Engineer: The target is a flavin reductase from Micromonosporaceae: MLVPRTEHVGERPSWDCRVCGRPWPCATAKVELAEQYHHFSHGLSVYLGSCMIEAIDDWAAGTGGPPADLYERFLGWADPGIA

The starting antibody Fv, with VH and VL each numbered sequentially, is: VH: EVQLVESGGGLVQPGGSLRLSCAASGFTFSDYNMNWVRQAPGKGLEWVGEILKKKKKYTTHYAESVKGRFTISRDDSKNSLYLQMNSLKTEDTAVYYCAREGTSESSYYEESSGLDPWGQGTTVTVSS VL: DIVMTQTPLSLSVTPGQPASISCKSSQSLLPKLIARLLNWVLQKPGQSPQRLIYEATKRASGVPDRFSGSGSGTDFTLKISRVEAEDVGVYYCMQSFPPPTFGQGTKLEIK

This is the structural model for those sequences.
């Protein structure tokens, strides 16, 4: 599995981007990940899915539950039929 | 009524400094990301930078053309946005607008929905 | 940086006739993301800019329904179904992917 090269990563436990401060994946992270993984979309899905699981765990520990629409936030933008 | 009013523009020599202010009213200022955009005489619009809301720790970003010379700050208690401009160049001559970033409140990923409203602008002239 | 290219740069329209302005993005990856970050802005003579369209197709509050936005892939279009005198000014497309960039502007005049 490729190591993500983008500097735009989610900062735990908020999952805001450590560089731009917007909710991760931020727009920059999305483009840079899409560029890196354009020949390995399964690897991108595995990476994003693992991030979503970690975010659910982080929010369960601190805030009383995960936000709605997590699939759309973490994975939905990377779906080739939607992009 | 949502309003943004810029002030502090003027004439300054190259290498000089100037501080712009933007007074906000009619909305909860601390809940919004804020932007500076400029327009050189007879030219189009150019984004200068942004400062995120308090919830996002006031993170700032700058256009490459101003990075290291300009600093954006805000004081939520005064509903005010600031642009500190140092090491000014003639190409910084422009009308400077502050603008509020629109966002969808129903979305966790808070993507920008453009800039609304814009202020009336304040003119900065950098000339020998 | 994403380059936004507008055509035409100048447009002279008889009142009551339609107008169409094109905006092309240099970013071909994730076209739906780019569309969600695509806006149209109008600067009327002597005024500051105002938002017309956001998310490529959504009219801002108070914008008449004669204005419509559309987009496919990298190509975005602003249409005015019947131009009125109050529509004169410079139209900019704007994308909000960091760093935000604007098209060159299209000046709309009444002939």
């Amino acid at each position: 599995m490729l190591v993500p090269r983008t500097e735009h990563v989610g900062e735990r436990p908020s999952w805001d981007c450590r560089v731009c401060g917007r909710p991760w994946p931020c727009a920059t992270a999305k483009v840079e990940l899409a560029e890196q993984y354009h020949h390995f979309s399964h690897g991108l899905s595995v990476y994003l899915g693992s991030c979503m699981i970690e975010a659910i765990d982080d929010w369960a520990a601190g805030t009383g539950g995960p936000p709605a629409d997590l699939y759309e936030r973490f994975l939905g933008w990377a779906d080739p039929g939607i992009a | 009524e949502v309003q943004l009013v810029e002030s502090g523009g003027g004439l300054v020599q190259p290498g000089g400094s100037l501080r712009l202010s933007c007074a906000a009213s009619g909305f909860t200022f601390s809940d919004y990301n804020m932007n500076w955009v400029r327009q050189a005489p007879g030219k189009g619009l150019e984004w200068v930078g942004e400062i995120l809301k308090k919830k996002k720790k006031y993170t700032t970003h700058y256009a490459e053309s101003v990075k290291g010379r300009f600093t954006i700050s805000r004081d939520d208690s005064k509903n005010s946005l600031y642009l500190q401009m140092n090491s000014l160049k003639t190409e910084d001559t422009a009308v400077y607008y502050c603008a509020r970033e629109g966002t969808s409140e129903s979305s966790y990923y808070e993507e920008s929905s453009g800039l609304d409203p814009w202020g009336q602008g304040t003119t900065v002239t950098v000339s020998s | 940086d994403i380059v936004m290219t507008q055509t035409p740069l100048s447009l002279s329209v008889t009142p009551g006739q339609p107008a169409s302005i094109s905006c092309k993005s240099s970013q071909s990856l994730l076209p739906k993301l780019i569309a969600r970050l695509l806006n149209w802005v109008l600067q009327k003579p002597g005024q500051s800019p105002q938002r017309l369209i956001y998310e490529a197709t959504k009219r801002a509050s108070g914008v008449p329904d004669r204005f419509s936005g559309s987009g496919s892939g990298t190509d975005f279009t602003l249409k005015i179904s019947r131009v009125e005198a109050e529509d004169v000014g410079v139209y900019y497309c704007m994308q909000s992917f960091p760093p935000p960039t604007f098209g060159q502007g299209t000046k709309l005049e009444i002939k």

Analyst: All structures and outcomes here come from computational prediction, not from measurement.

Engineer: What does VH Y109I + VL P31M do? VH Y109 rests against target R73, while VL P31 has no stable target contact.

Analyst: The variant ranks worse than the start, which remains the baseline. It cannot be placed reliably on the target, and neither swap can be blamed alone.

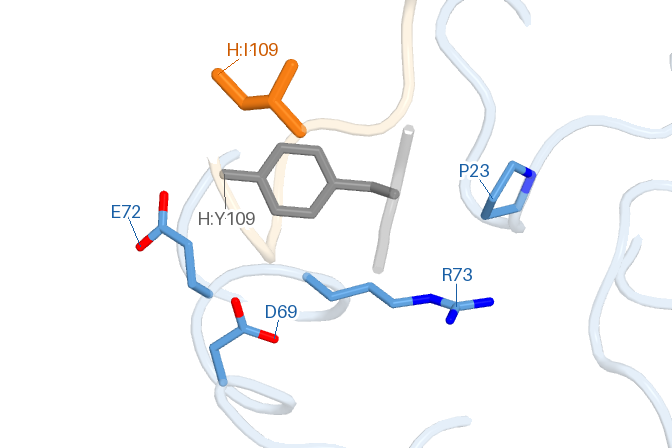
VH Y109I is overlaid on the earlier pose, with the old side chain gray, the new one orange and target P23, D69, E72 and R73 blue. Here and below, any dashes link polar atoms that lie close in one sampled model; the text counts only contacts that most of the models share.

Engineer: And VH Y108S + VL L29V? The tyrosine touches target P67 and A68, and the leucine target E35.

Analyst: This pair comes out far ahead in the prediction and becomes the baseline. VH S108 hydrogen-bonds to the backbone of target A68, and VL V29 touches target V31 as well as E35. Smaller side chains may let both loops settle closer, though their contributions cannot be separated here.

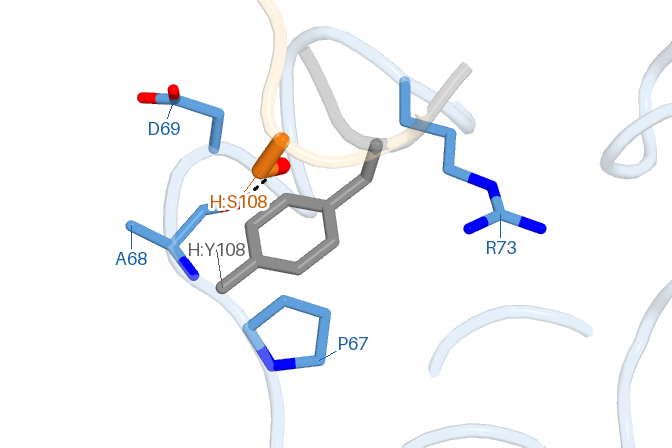
VH Y108S is shown with target P67, A68, D69 and R73.

Engineer: VL L33 sits against target A27 and K30. How does VL L33M fare?

Analyst: Predicted binding is reduced. Methionine touches the same two residues, so the contacts do not explain the loss.

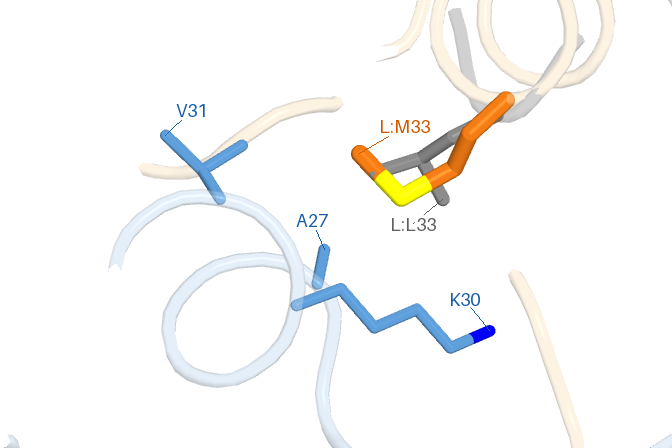
VL L33M appears beside target A27, K30 and V31.

Engineer: What about VH S108D + VL L30I? The serine bonds to target A68, and the leucine nestles among target K30, V31, A34 and W77.

Analyst: The variant ranks far worse. Isoleucine keeps those partners, while VL V29 shifts from target V31 to A34. VH D108 touches target P67 and makes a backbone hydrogen bond with target D69, but brings two negative charges together. Repulsion is plausible, though isoleucine's different branching could also matter.

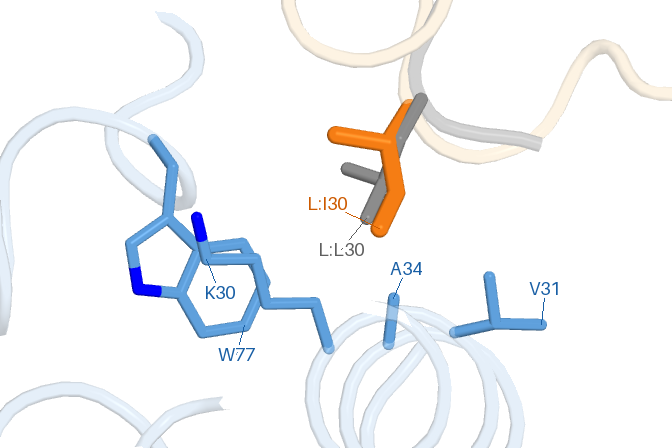
VL L30I is drawn with target K30, V31, A34 and W77.

Engineer: VL V29 meets target V31 and E35. What happens with VL V29Y?

Analyst: It is predicted to be severely damaging. No reliable pose emerges, perhaps because the ring is too bulky beside this target helix.

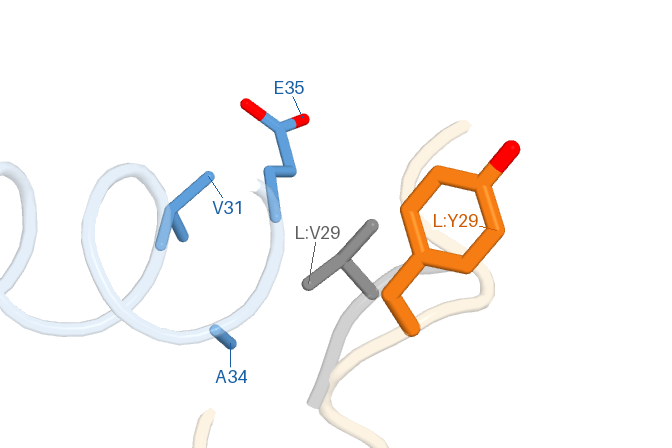
VL V29Y is overlaid on the earlier pose near target V31, A34 and E35.

Engineer: And VL L30Y, replacing the leucine among target K30, V31, A34 and W77?

Analyst: It falls far behind in the prediction. Its placement is uncertain, but a large ring with a polar tip probably suits this mostly nonpolar patch poorly.

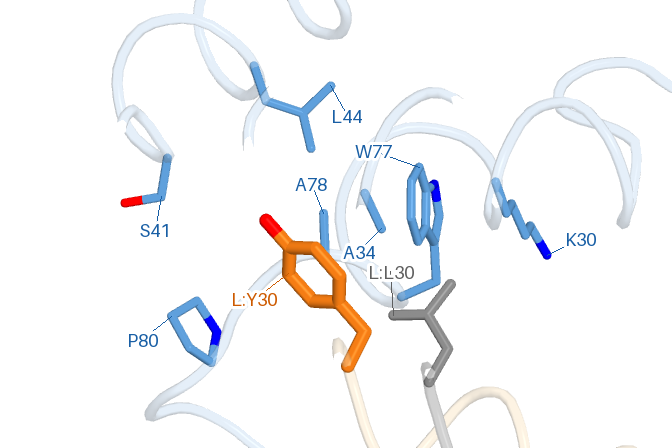
VL L30Y is shown with target residues including K30, A34 and W77.

Engineer: VH E101 forms a salt bridge with target R22. What does VH E101T do?

Analyst: Predicted binding is sharply reduced. Threonine makes no lasting contact, and VH E111 switches its salt bridge from target K30 to R22. VH S108 and Y109 also lose target A68 and R73, respectively, although the tyrosine gains a hydrogen bond to target K30. Removing the charge seems to rearrange CDR-H3.

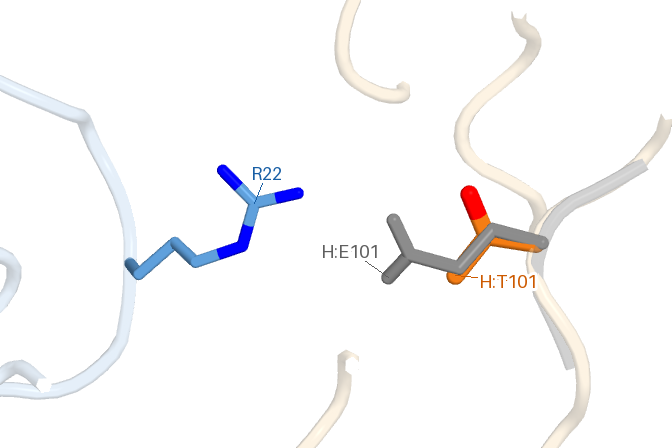
VH E101T appears with target R22.

Engineer: How about VH E50R + VH E101D? Both glutamates pair with target R22.

Analyst: That ranks far worse, with no dependable pose. Arginine likely repels target R22, and the shorter aspartate may not reach it, but neither effect is isolated.

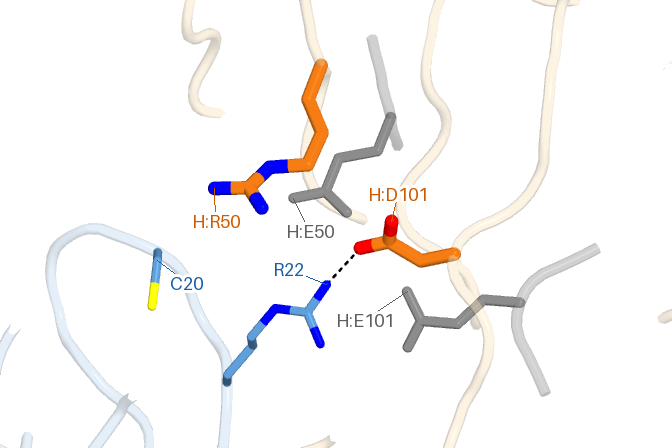
VH E50R + VH E101D is drawn with target C20 and R22.

Engineer: VH E111 makes a salt bridge with target K30, and VL R36 puts a positive charge near that lysine. What about VH E111D + VL R36E?

Analyst: The combination is predicted to be highly damaging. VH D111 pairs with target R22 instead, and VL E36 finds no steady partner. VH S108 loses target A68, and VL V29 loses target V31. Losing the bridge to the lysine may outweigh any relief from repulsion.

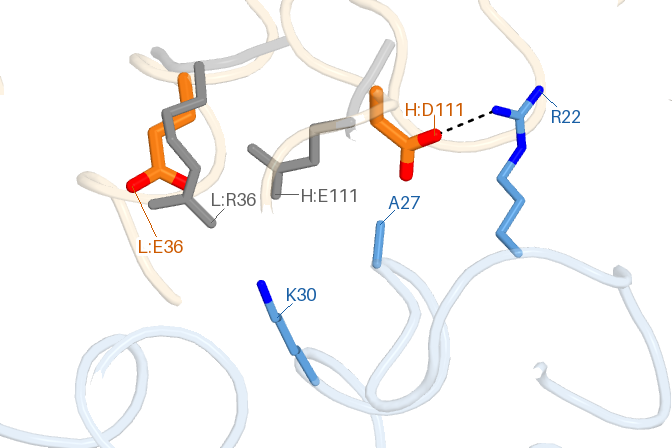
VH E111D + VL R36E is shown with target R22, A27 and K30.

Engineer: In CDR-H2, VH K56 lies against target D16 and forms a salt bridge with it. How does VH K56H compare?

Analyst: It ranks better and joins the baseline. Histidine hydrogen-bonds to target D16 and the backbone of target G21, and touches target P23. VH S108 also gains a hydrogen bond to target D69. The compact polar ring apparently engages more of this loop than lysine does.

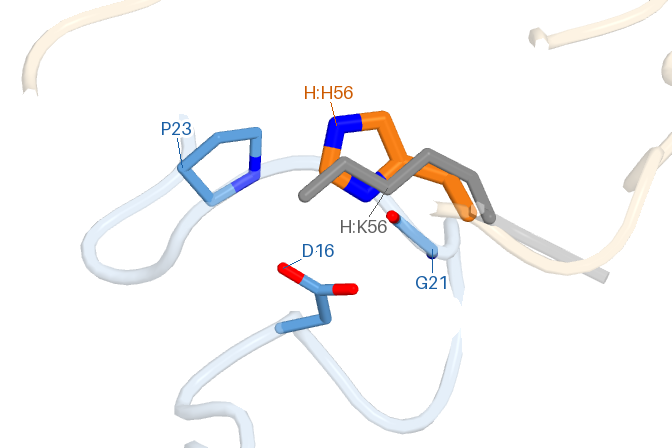
VH K56H appears beside target D16, G21 and P23.

Engineer: VH Y109 now hydrogen-bonds to target K30 and leans on target R73. What does VH Y109M do?

Analyst: Predicted binding is improved, and the swap is carried forward. Methionine gives up the hydrogen bond but contacts target P23, W24, P25 and R73. VH S107 gains a hydrogen bond to target D69, and VH S108 adds bonds to target D69 and R73. A flexible, unbranched side chain probably follows this proline-rich surface better.

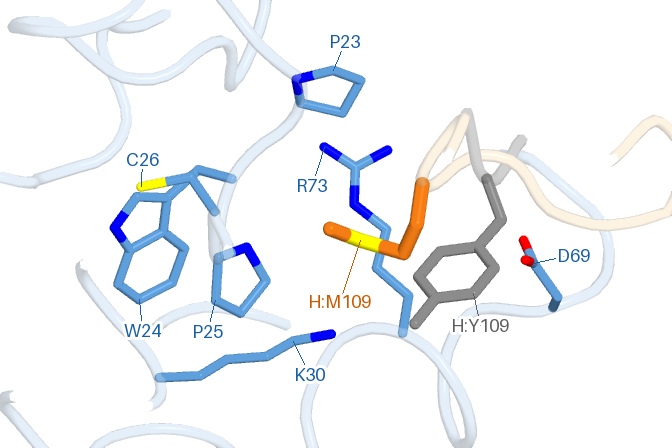
VH Y109M is drawn with target residues including P23, W24, P25 and R73.

Engineer: VH S108 now touches target P67 and bonds to target D69 and R73. What about VH S108Y?

Analyst: Restoring tyrosine comes out behind in the prediction. It only rests against target R73, and VH M109 loses target P25. This isolates serine's advantage in the current baseline, likely its close hydrogen bonding.

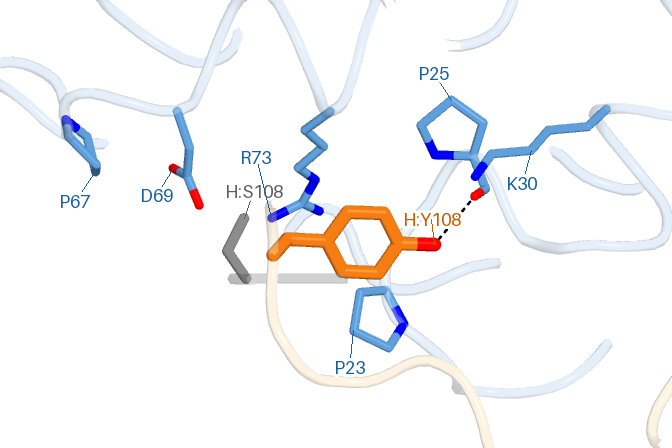
VH S108Y is shown with target residues including P67, D69 and R73.

Engineer: VH K55 only grazes target D16. How does VH K55V fare?

Analyst: It ranks worse. Valine is equally peripheral, but VH H56 loses its bond to target G21, VH S107 its bond to target D69, and VH S108 its contact with target P67. The effect may be indirect, through loop shape.

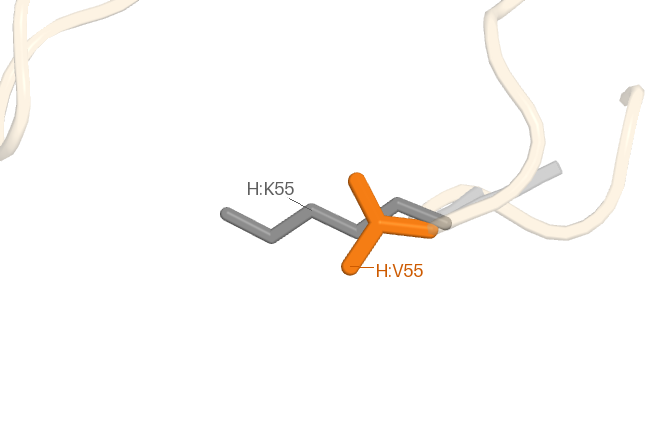
VH K55V is shown with no target residue near enough to draw.

Engineer: And VL L37V, where the leucine just brushes target A27?

Analyst: Predicted binding is greatly reduced. Valine has no stable target contact, and although other CDR-L1 residues gain some, VH S107 and S108 lose their bonds to target D69. Leucine may support the arrangement of the binding loops.

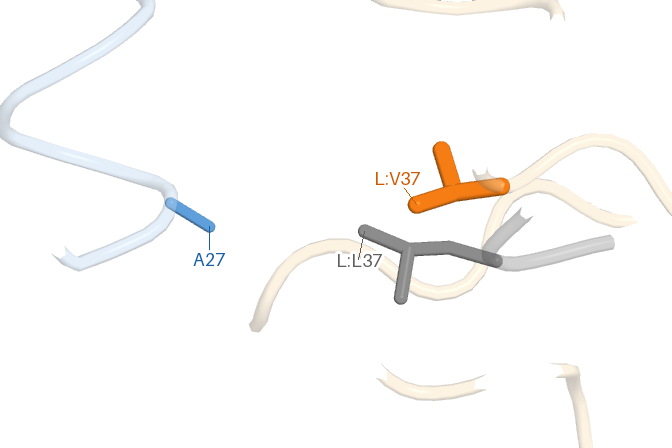
VL L37V appears with target A27.

Engineer: VL K32 hydrogen-bonds to the backbone of target I82 and touches target A83. What does VL K32H do?

Analyst: It is predicted to be tolerated, ranking about the same, so the baseline keeps lysine. Histidine loses target A83 but preserves the hydrogen bond, which may be what matters here.

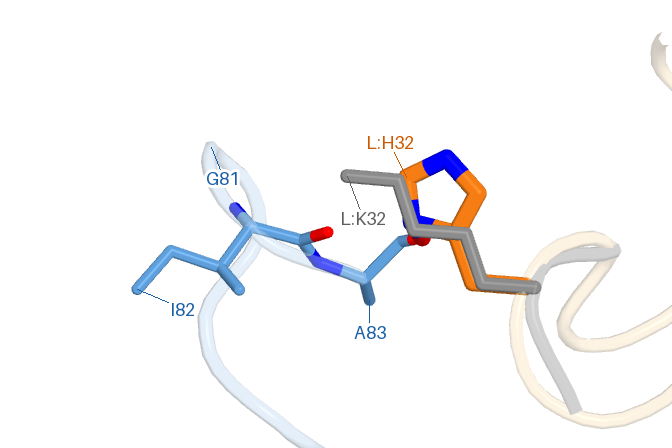
VL K32H is drawn with target G81, I82 and A83.

Engineer: VH L52 lies against target G21 and R22. What about VH L52Y?

Analyst: It comes out far behind in the prediction. Tyrosine keeps both contacts and adds a hydrogen bond to target R22, while VH M109 trades target P25 for E72. These contacts do not readily explain so large a loss.

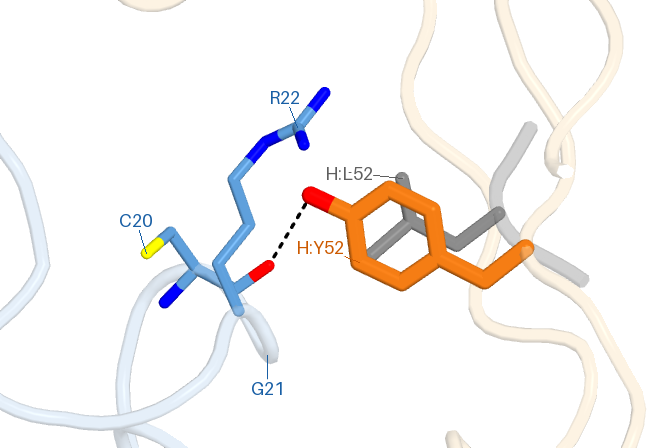
VH L52Y is shown beside target C20, G21 and R22.

Engineer: Which design ranks best overall?

Analyst: The one carrying VH K56H + VH Y108S + VH Y109M + VL L29V, which ranks far better than the start and has a confidently predicted interface: VH: EVQLVESGGGLVQPGGSLRLSCAASGFTFSDYNMNWVRQAPGKGLEWVGEILKKKHKYTTHYAESVKGRFTISRDDSKNSLYLQMNSLKTEDTAVYYCAREGTSESSSMEESSGLDPWGQGTTVTVSS VL: DIVMTQTPLSLSVTPGQPASISCKSSQSVLPKLIARLLNWVLQKPGQSPQRLIYEATKRASGVPDRFSGSGSGTDFTLKISRVEAEDVGVYYCMQSFPPPTFGQGTKLEIK

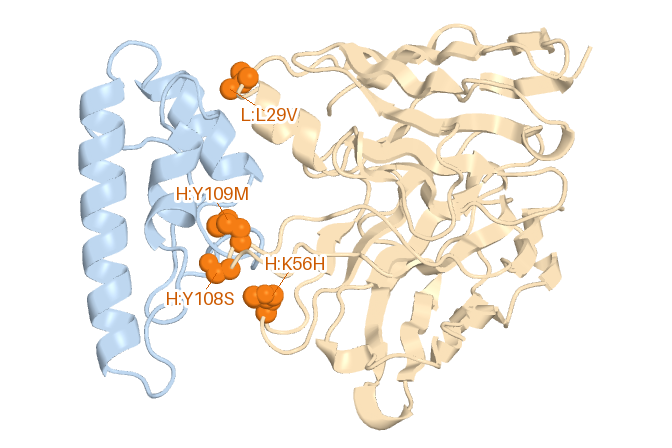
The whole final complex shows the target pale blue, the binder pale orange and the side chains that differ from the start as orange spheres.

Engineer: What does this target want from a binder?

Analyst: The predictions favor glutamates at VH 50 and 101 facing target R22, and at VH 111 facing target K30, though only VH 101 is varied alone. Along the target's loops, they favor histidine at VH 56 and a small serine at VH 108 for hydrogen bonds, with leucine at VH 52 and flexible methionine at VH 109 for packing. Against the helix spanning target A27 to E35, the favored design uses modest aliphatic side chains, VL V29, L30 and L33, alongside the unvaried VL F97. VL 32 accepts lysine or histidine as a hydrogen-bond partner.

The predictions disfavor tyrosine at VL 29, VL 30, VH 52 and VH 108, and removing negative charge beside target R22. They also favor keeping VH K55 and VL L37, since even residues with little direct contact can be costly to replace.